User: The target is a FeoA family protein from Candidatus Colimorpha enterica: MTRKMSELKPGQSGRVTELHNTGDIRRRLLDLGFTPGSVVRCIGKSPLGDPTAFSVKGTVIAVRRADSEKITVAAEERKDNYR
The starting design is an antibody Fv: VH: QVQLQQPGSELVRPGASVKLSCKASGYTLTYYVMHWVKQRPGQGLEWIGNIDRVGGATNYNEKFKRKATLTVDTSSNTAYMELSSLTSEDSAVYFCTVPEGNYWGQGTSVTVSS VL: DVVMTQTPLSLPVSLGDQASISCRSSQSLDDSDGETFLHWYLQKPGQSPKLLIYKASNRASGVPDRFSGSGSGTDFTLKISRVEAEDLGVYFCSQNKGEPVTFGGGTKLEIK

The predicted pose of the binder on its target:
């Protein structure tokens, strides 16, 4: 099942499926590593709730809700930390 | 500590354009989003839009989409707002701000006079 | 656009009084996690606005505890328990749940 990257809560991860962003922001997001198949993690939200920090390819990027809501992710299946 | 430096005032003629600067200094601005806000004398605040410093992508209030153009120069750590086709309705104080860190410029007073 | 309505527009007080300012939004400012995207700013005379309260009830750094915020959904209140001279100025509520970001019309806190 898929959802918007903007819906990831701190500590949650998702695998990028599609980007519906256009123009310069799409190009920039792809360059930063928000590409289909990449794993992104929500690191935390700013005090006012926007932008949100995401980790992708080892880099932490602040992404505005207007941009992150146009990226779809597949929710990762739950994996227990006890393995 | 982050500081946002704006020029104090600009006097411009109707029909002209003006480009307002907002120079950021400090340690951590690489991941902040810069916003611009208009305040006419004795009036409330109007959000103009924001710009992602890293990618330069903008979101505008539709009211200002034909009036304002936001840009950034990452090498000088300076954000810009250009106001075009100035009229008396554009006379106001314009703030740049990074609301998440509670950083506000002191505002630039733009006066449009014939 | 989310319309923000503040009352009163002007609030004359004596020093030491309690003050209460209301803000209502045309749409809920809560998200599915129960977070509220309503913020309060104070603009003192001759200064830029500064954040006072974020997410309805959280005081910004350095804000005295005589300031408190409350509310959720569409109805919000800012209270000052004992007004001091440094509290005078214009108070704005603001929402950033949706774009455009919008502000209330302001409440001027002034001495009687």
């Amino acid at each position: 099942m898929t959802r918007k990257m903007s819906e990831l809560k701190p500590g949650q991860s998702g695998r990028v499926t599609e980007l519906h962003n256009t123009g310069d922001i799409r190009r920039r997001l792809l360059d930063l590593g928000f590409t289909p198949g990449s794993v992104v993690r929500c690191i935390g939200k700013s005090p006012l709730g926007d932008p949100t920090a995401f980790s992708v390819k080892g880099t932490v990027i602040a992404v505005r809700r207007a941009d992150s809501e146009k990226i779809t992710v597949a929710a990762e299946e739950r994996k227990d930390n006890y393995r | 500590q982050v500081q946002l430096q704006q020029p104090g005032s600009e006097l411009v003629r109707p029909g002209a354009s003006v480009k307002l600067s907002c120079k950021a200094s400090g340690y951590t601005l690489t991941y902040y989003v810069m916003h611009w806000v208009k305040q006419r004398p004795g009036q409330g605040l109007e959000w103009i839009g924001n710009i992602d410093r890293v990618g330069g992508a903008t979101n505008y209030n539709e009211k200002f989409k034909r009036k304002a153009t936001l840009t950034v120069d990452t090498s000088s750590n300076t954000a810009y707002m250009e106001l075009s086709s100035l009229t008396s309705e554009d006379s106001a104080v314009y703030f740049c701000t990074v609301p998440e860190g509670n950083y506000w410029g002191q505002g630039t007073s733009v006066t449009v006079s014939s | 656009d989310v319309v923000m309505t503040q009352t009163p527009l002007s609030l004359p007080v004596s020093l030491g009084d309690q003050a209460s300012i209301s803000c209502r939004s045309s749409q809920s400012l809560d998200d599915s996690d129960g977070e509220t995207f309503l913020h309060w700013y104070l603009q003192k005379p001759g200064q830029s606005p500064k954040l006072l309260i974020y997410k309805a009830s959280n005081r910004a750094s350095g804000v005295p505890d005589r300031f408190s915020g409350s509310g959720s959904g569409t109805d919000f209140t800012l209270k000052i328990s004992r007004v001091e001279a440094e509290d005078l100025g214009v108070y704005f509520c603001s929402q950033n749940k949706g774009e455009p970001v919008t502000f209330g019309g302001g409440t001027k806190l002034e001495i009687k």
How does it sit?

Advisor: Its light chain gathers around the target's Pro47–Gly49 loop, with light-chain His39, Leu51 and Tyr54 against Leu48, while light-chain Asp33 forms a salt bridge with target Lys9. Heavy-chain Val33, Asn50, Asp52 and Ala57 surround target Arg64. Numbering runs sequentially along each chain, without an antibody scheme. All structures and outcomes here are computed predictions, not measurements.

User: The best design so far is the template for each step. What does heavy-chain Thr30Leu+Gly55Leu with light-chain Val101Tyr do?

Advisor: It is predicted to bind better and becomes the template. In CDR-H2, Gly55 only grazes target Arg28, whereas leucine packs against the target's helical Ile25 and Leu29 and makes a backbone hydrogen bond with Arg28. Two previously idle positions also engage: heavy-chain Leu30 meets target Ala62, and light-chain Tyr101 hydrogen-bonds to target Asp50. Covering greasy surface and supplying a donor to a carboxylate plausibly both help.

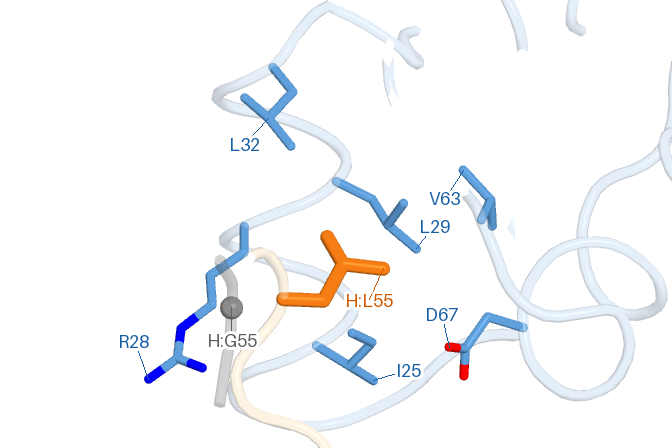
Heavy-chain Gly55Leu near target Ile25, Arg28 and Leu29, with the old residue gray, the new orange and target residues blue. Dashes in these pictures mark polar contacts in a single prediction; some don't hold up in repeat predictions, and the text doesn't count them.

User: What about heavy-chain Tyr31Leu+Asn59Tyr+Glu100Tyr with light-chain Asp33Trp?

Advisor: Binding is predicted to be worse. Heavy-chain Tyr31, in CDR-H1, lies against target Ser46, Pro47 and Pro51; leucine leaves them. In CDR-H3, Tyr100 gives up the glutamate's hydrogen bonds to that loop, and light-chain Trp33 cannot keep the salt bridge to target Lys9. These losses probably outweigh heavy-chain Tyr59's new hydrogen bond to target Asp67.

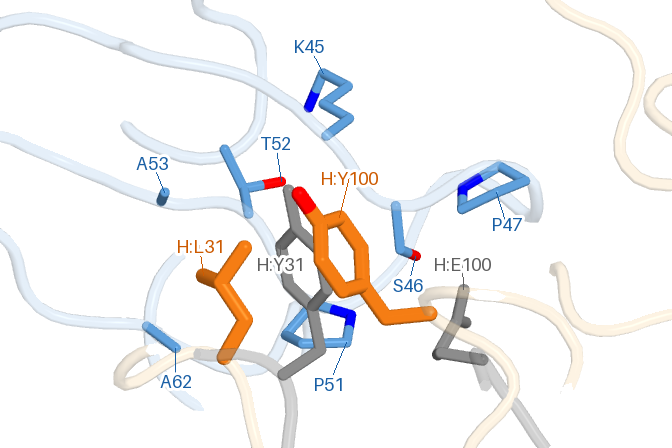
Heavy-chain Glu100Tyr+Tyr31Leu beside target Lys45, Ser46, Pro47 and Pro51.

User: And heavy-chain Ala57Tyr+Pro99Glu?

Advisor: This pair is predicted to bind far worse. In the template, heavy-chain Ala57 touches target Ile25 and Arg64, and Pro99 brushes target Leu48. The variant has no reliable pose, so contacts cannot say which replacement matters.

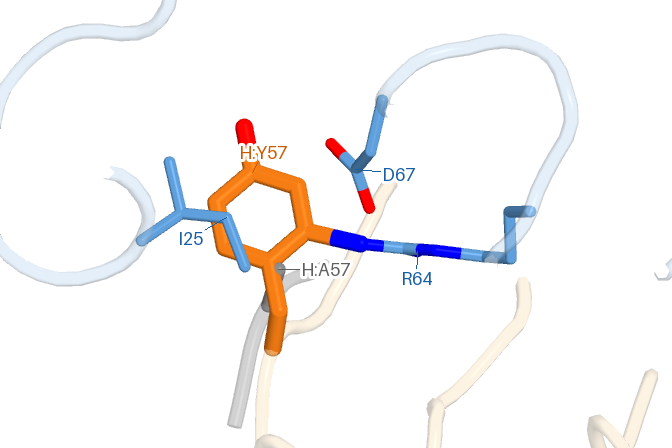
Heavy-chain Ala57Tyr near target Ile25, Arg64 and Asp67.

User: How does heavy-chain Tyr31Ala+Ala57Phe with light-chain Phe37Tyr+Asn96Ser fare?

Advisor: Far worse in predicted binding, with an uncertain placement. Heavy-chain Ala31 lacks the ring that covers target Pro51, and light-chain Ser96 may be too short to reach the target's Leu48 backbone as asparagine does. Both are guesses.

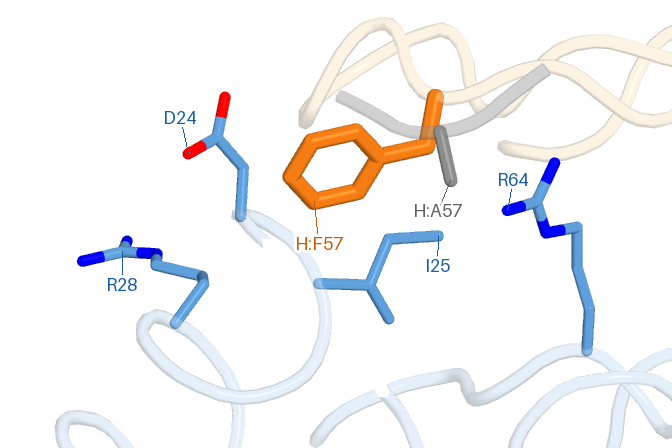
Heavy-chain Ala57Phe near target Asp24, Ile25, Arg28 and Arg64.

User: What comes of heavy-chain Pro99Glu+Glu100Ser with light-chain Glu35Asn+Lys97Tyr?

Advisor: The prediction is better binding, making this the template. Heavy-chain Glu99 reaches target Ser46, while Ser100 keeps a hydrogen bond to the backbone of target Asp50, perhaps usefully removing a negative charge from beside that acid. Light-chain Tyr97 adds packing on target Arg65, where a ring should suit better than another cation; light-chain position 35 stays out of contact. Heavy-chain Tyr31 gains a hydrogen bond to the target's Lys45 backbone, although the salt bridge to target Lys9 disappears.

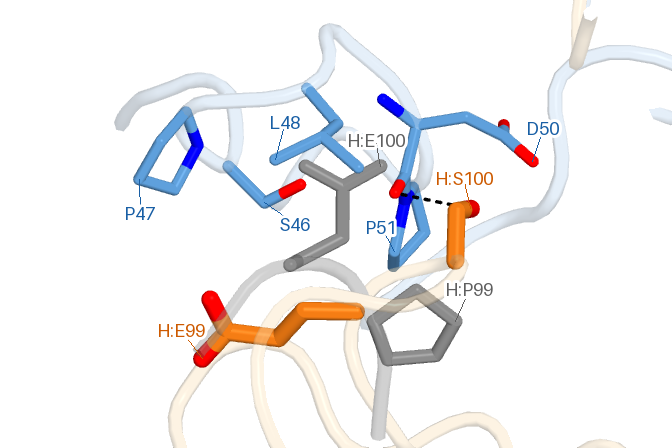
Heavy-chain Glu100Ser+Pro99Glu at target Ser46–Pro51, with the old binder laid onto the new pose.

User: What does heavy-chain Gly56Glu+Ala57Tyr give?

Advisor: It is predicted to bind far worse. Glu56 gains a backbone hydrogen bond with target Arg28, but Tyr57 only packs on target Ile25 and Arg64, losing alanine's backbone bond to Arg64. Heavy-chain Tyr31 also lets go of target Gly44 and Lys45, suggesting that this template shifts to accommodate the pair.

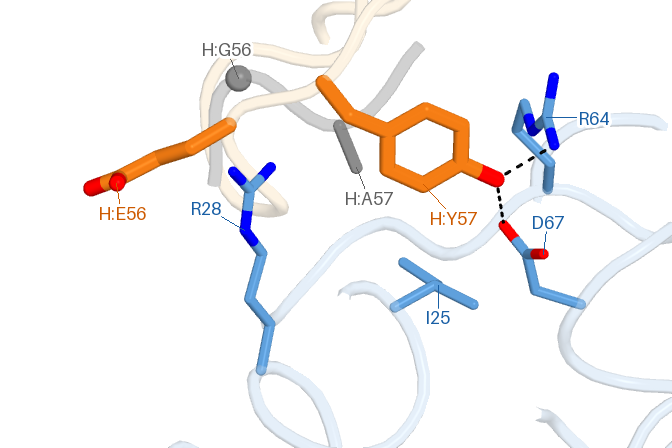
Heavy-chain Ala57Tyr+Gly56Glu near target Ile25, Arg28, Arg64 and Asp67.

User: And heavy-chain Tyr31Gln+Glu99Gly?

Advisor: Predicted binding is worse. Tyr31 spans target Gly44, Lys45, Ser46, Pro51 and Ala53, yet glutamine finds no lasting contact. Gly99 merely skims target Ser46, where glutamate packs. A flexible amide is probably a poor substitute for a broad ring on this patch.

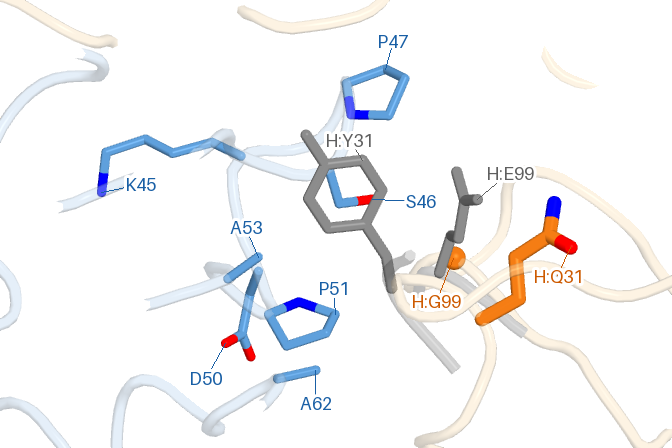
Heavy-chain Tyr31Gln+Glu99Gly near target Lys45, Ser46, Pro51 and Ala53.

User: What about heavy-chain Glu99Gly with light-chain Phe37Tyr?

Advisor: That is predicted to bind far worse. Light-chain Tyr37, in CDR-L1, meets target Gly49 and Arg65 just as phenylalanine does, so its contacts explain little. Heavy-chain Gly99 leaves target Ser46, and heavy-chain Tyr31 slips off target Gly44 and Lys45, which may account for part of the drop.

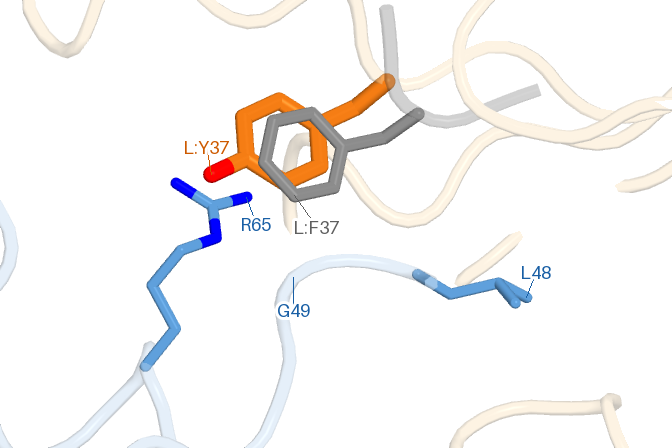
Light-chain Phe37Tyr beside target Leu48, Gly49 and Arg65.

User: How about heavy-chain Tyr31Arg+Leu55Phe+Ser100Ile with light-chain Phe37Trp?

Advisor: Binding is predicted to be far worse, and no trustworthy pose emerges. All four positions touch the target in the template. Larger side chains could crowd them, and heavy-chain Arg31 might repel target Lys45.

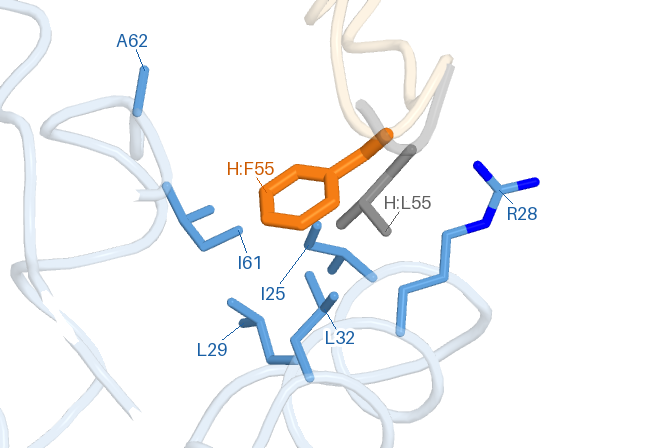
Heavy-chain Leu55Phe near target Ile25, Arg28, Leu29, Leu32 and Ile61.

User: What happens with heavy-chain Asn50Asp+Asn59Lys?

Advisor: This step is predicted to bind better, and both replacements enter the template. Heavy-chain Asn50 hydrogen-bonds to target Arg64; aspartate makes a salt bridge and a backbone hydrogen bond with it. Heavy-chain Asn59 hardly reaches the target, whereas lysine packs along Arg64 and pairs with target Asp67. Matching these neighbouring opposite charges is the likely benefit.

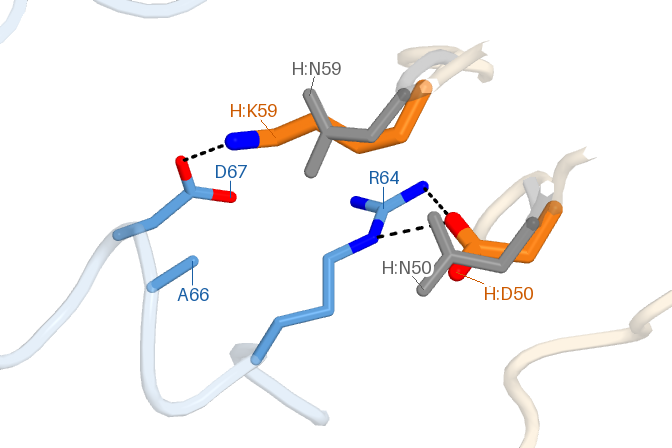
Heavy-chain Asn59Lys+Asn50Asp beside target Arg64, Ala66 and Asp67.

User: And heavy-chain Tyr31Asn+Gly56Ala with light-chain Tyr97Phe?

Advisor: The prediction is far worse binding. Heavy-chain Asn31 keeps none of tyrosine's contacts, light-chain Phe97 retains only the backbone bond to target Arg65, and heavy-chain Asp52 loses its salt bridge to target Arg64. Heavy-chain Ala56's new backbone bond with target Arg28 apparently cannot compensate.

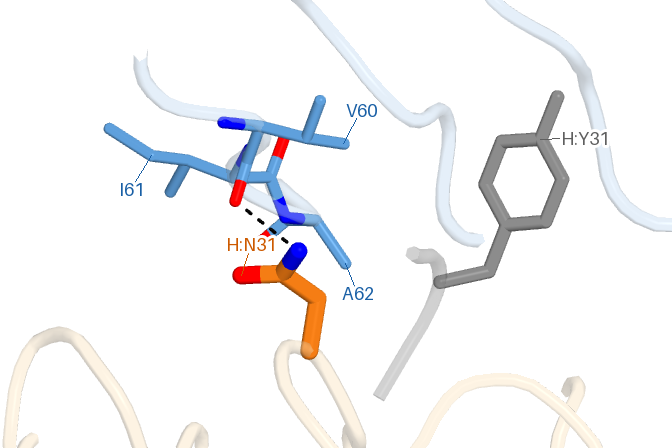
Heavy-chain Tyr31Asn near target Val60, Ile61 and Ala62, with the old binder laid onto the new pose.

User: What does heavy-chain Asp50Gln+Ile51Asp+Glu99Met+Gly101Phe do?

Advisor: It is predicted to bind far worse, without a dependable pose. Gln50 removes a charge paired with target Arg64, and Met99 removes a hydrogen-bonding partner of target Ser46. The other two positions scarcely touch the target, so their replacements might instead disturb the antibody's loops.

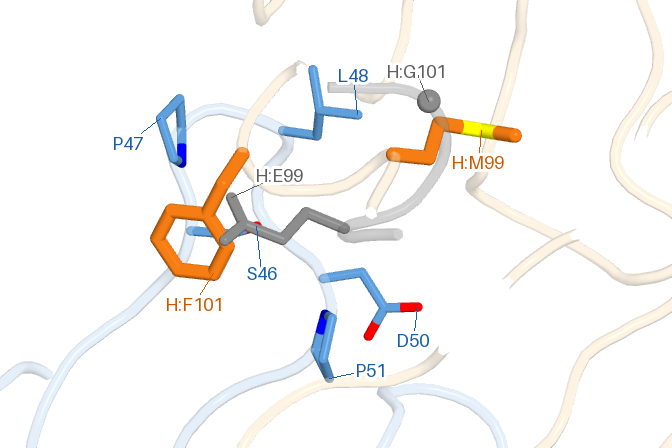
Heavy-chain Glu99Met+Gly101Phe beside target Ser46–Pro51.

User: What about heavy-chain Gly56Glu+Ala57Tyr on the present template?

Advisor: Here it is predicted to bind better, and it is carried forward. Glu56 again turns a glancing contact with target Arg28 into a backbone hydrogen bond. Tyr57 now packs against the target's helical Asp24, Ile25 and Arg28 while keeping the backbone bond to Arg64. Only heavy-chain Asn50Asp+Asn59Lys separates this from the earlier attempt, so those salt bridges may steady CDR-H2 enough to seat the ring.

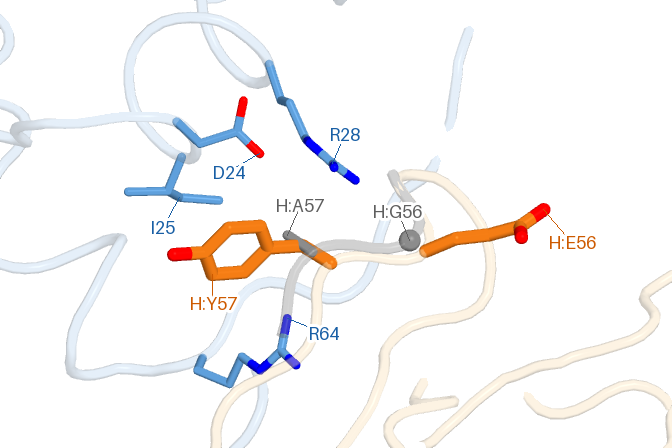
Heavy-chain Ala57Tyr+Gly56Glu near target Asp24, Ile25, Arg28 and Arg64.

User: How does heavy-chain Tyr31Ala+Asp52Asn+Lys59Asn+Asn102Ala compare?

Advisor: It comes out far worse in predicted binding. Ala31 loses contact, and Ala102 loosens from target Leu48. Asn52 and Asn59 trade salt bridges with target Arg64 and Asp67 for hydrogen bonds to the target's Ala62 backbone and Arg64, respectively. Neutral amides seem poorer partners for this charged patch.

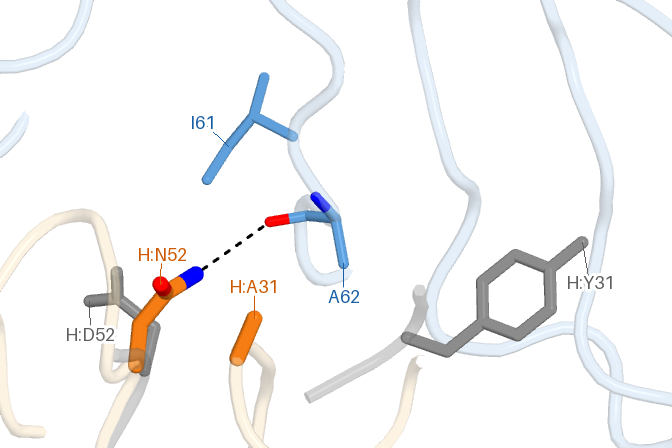
Heavy-chain Tyr31Ala+Asp52Asn near target Ile61 and Ala62, with the old binder laid onto the new pose.

User: And heavy-chain Tyr32Lys+Glu99Lys?

Advisor: Far worse binding is predicted, and the pose is unresolved. In the template, Tyr32 just brushes target Ala62 and Glu99 rests on target Ser46. Long cations may be hard to accommodate there, but no contacts confirm it.

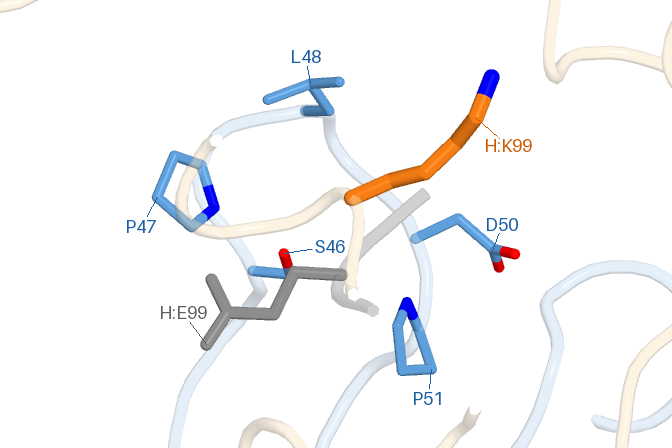
Heavy-chain Glu99Lys beside target Ser46–Pro51, with the variant laid onto the earlier design's pose.

User: What of heavy-chain Tyr32Ile+Asp52Leu+Leu55Phe with light-chain Tyr101Arg?

Advisor: This is predicted to bind far worse, with no credible placement. Heavy-chain Leu52 cannot form a salt bridge with target Arg64, and Phe55 may fit poorly where leucine nestles against target Leu29, Leu32 and Ile61. Light-chain Tyr101's bond to target Asp50 is also at stake.

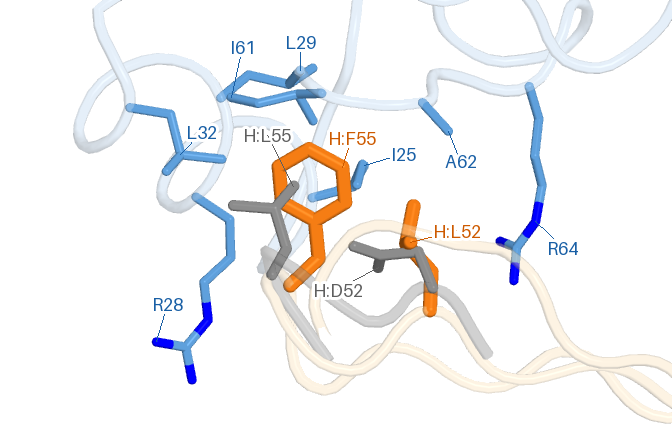
Heavy-chain Leu55Phe+Asp52Leu near target Leu29, Leu32, Ile61 and Arg64.

User: How about heavy-chain Asp50Ser with light-chain Asp31Ser+Phe37Tyr+Tyr101His?

Advisor: Predicted binding is far worse, and the pose is doubtful. Heavy-chain Ser50 forfeits a charge facing target Arg64, and light-chain His101 may fall short of target Asp50. Light-chain Tyr37 adds a hydroxyl near target Gly49, while light-chain Asp31 has no steady contact to lose.

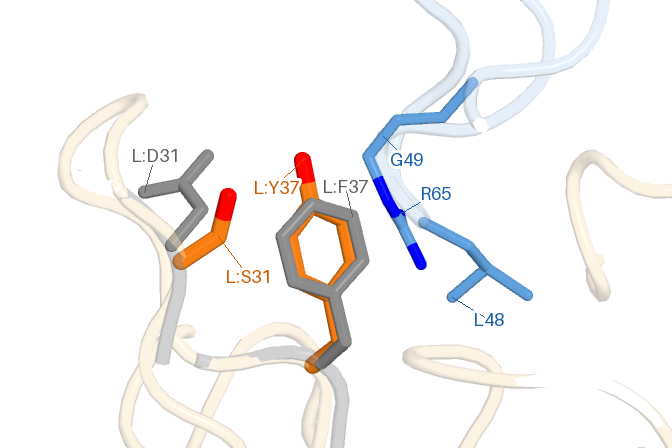
Light-chain Phe37Tyr+Asp31Ser near target Leu48, Gly49 and Arg65.

User: And heavy-chain Tyr31Phe+Tyr57Arg+Thr58His with light-chain Lys55Pro?

Advisor: It is predicted to bind far worse, again with no reliable pose. Heavy-chain Phe31 lacks the hydroxyl that may bond to the target's Lys45 backbone, and heavy-chain Arg57 could repel target Arg28. Proline may distort CDR-L2 where light-chain Lys55 touches target Leu48. No single cause can be isolated.

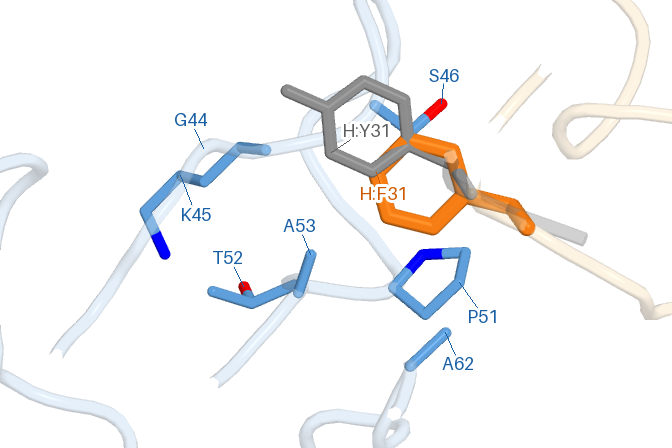
Heavy-chain Tyr31Phe near target Gly44, Lys45, Ser46, Pro51 and Ala53.

User: Which design is best overall?

Advisor: The template carrying heavy-chain Thr30Leu+Asn50Asp+Gly55Leu+Gly56Glu+Ala57Tyr+Asn59Lys+Pro99Glu+Glu100Ser and light-chain Glu35Asn+Lys97Tyr+Val101Tyr. It is predicted to bind far better than the start, with a confidently modelled interface.
Its sequence is: VH: QVQLQQPGSELVRPGASVKLSCKASGYTLLYYVMHWVKQRPGQGLEWIGDIDRVLEYTKYNEKFKRKATLTVDTSSNTAYMELSSLTSEDSAVYFCTVESGNYWGQGTSVTVSS VL: DVVMTQTPLSLPVSLGDQASISCRSSQSLDDSDGNTFLHWYLQKPGQSPKLLIYKASNRASGVPDRFSGSGSGTDFTLKISRVEAEDLGVYFCSQNYGEPYTFGGGTKLEIK

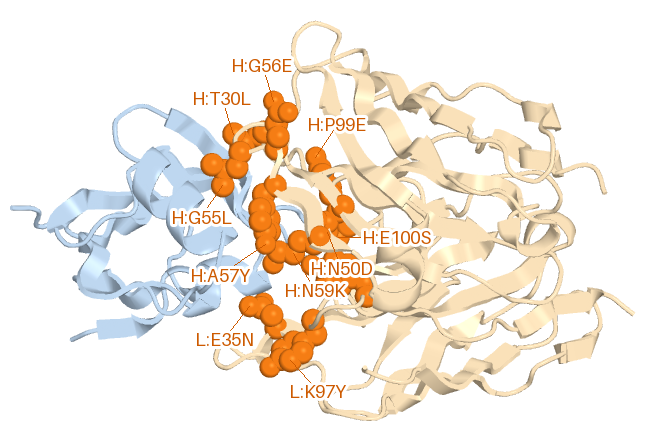
The final complex, with the target pale blue, the binder pale orange and side chains that differ from the start as orange spheres.

User: What does this target want from a binder?

Advisor: The predictions favor complementary charges around target Arg64 and Asp67: aspartates at heavy-chain 50 and 52, and lysine at 59. On the target's Asp24–Leu32 helix and nearby Ile61, they favor leucine at heavy-chain 55, plus Glu56 and Tyr57 once those charges are present.

Along target Gly44–Ala53, they favor heavy-chain Tyr31's broad ring, Glu99 against Ser46 and a small, polar Ser100. Light-chain His39, Leu51 and Tyr54 enclose target Leu48, light-chain Tyr101 hydrogen-bonds to target Asp50, and light-chain Phe37 and Tyr97 cover target Arg65.

They disfavor designs that replace heavy-chain Tyr31 or Glu99, neutralize the two aspartates, put phenylalanine at heavy-chain 55 or enlarge light-chain Phe37. Every step combines replacements, so these preferences are inferences, and the same pair can help one template while harming another.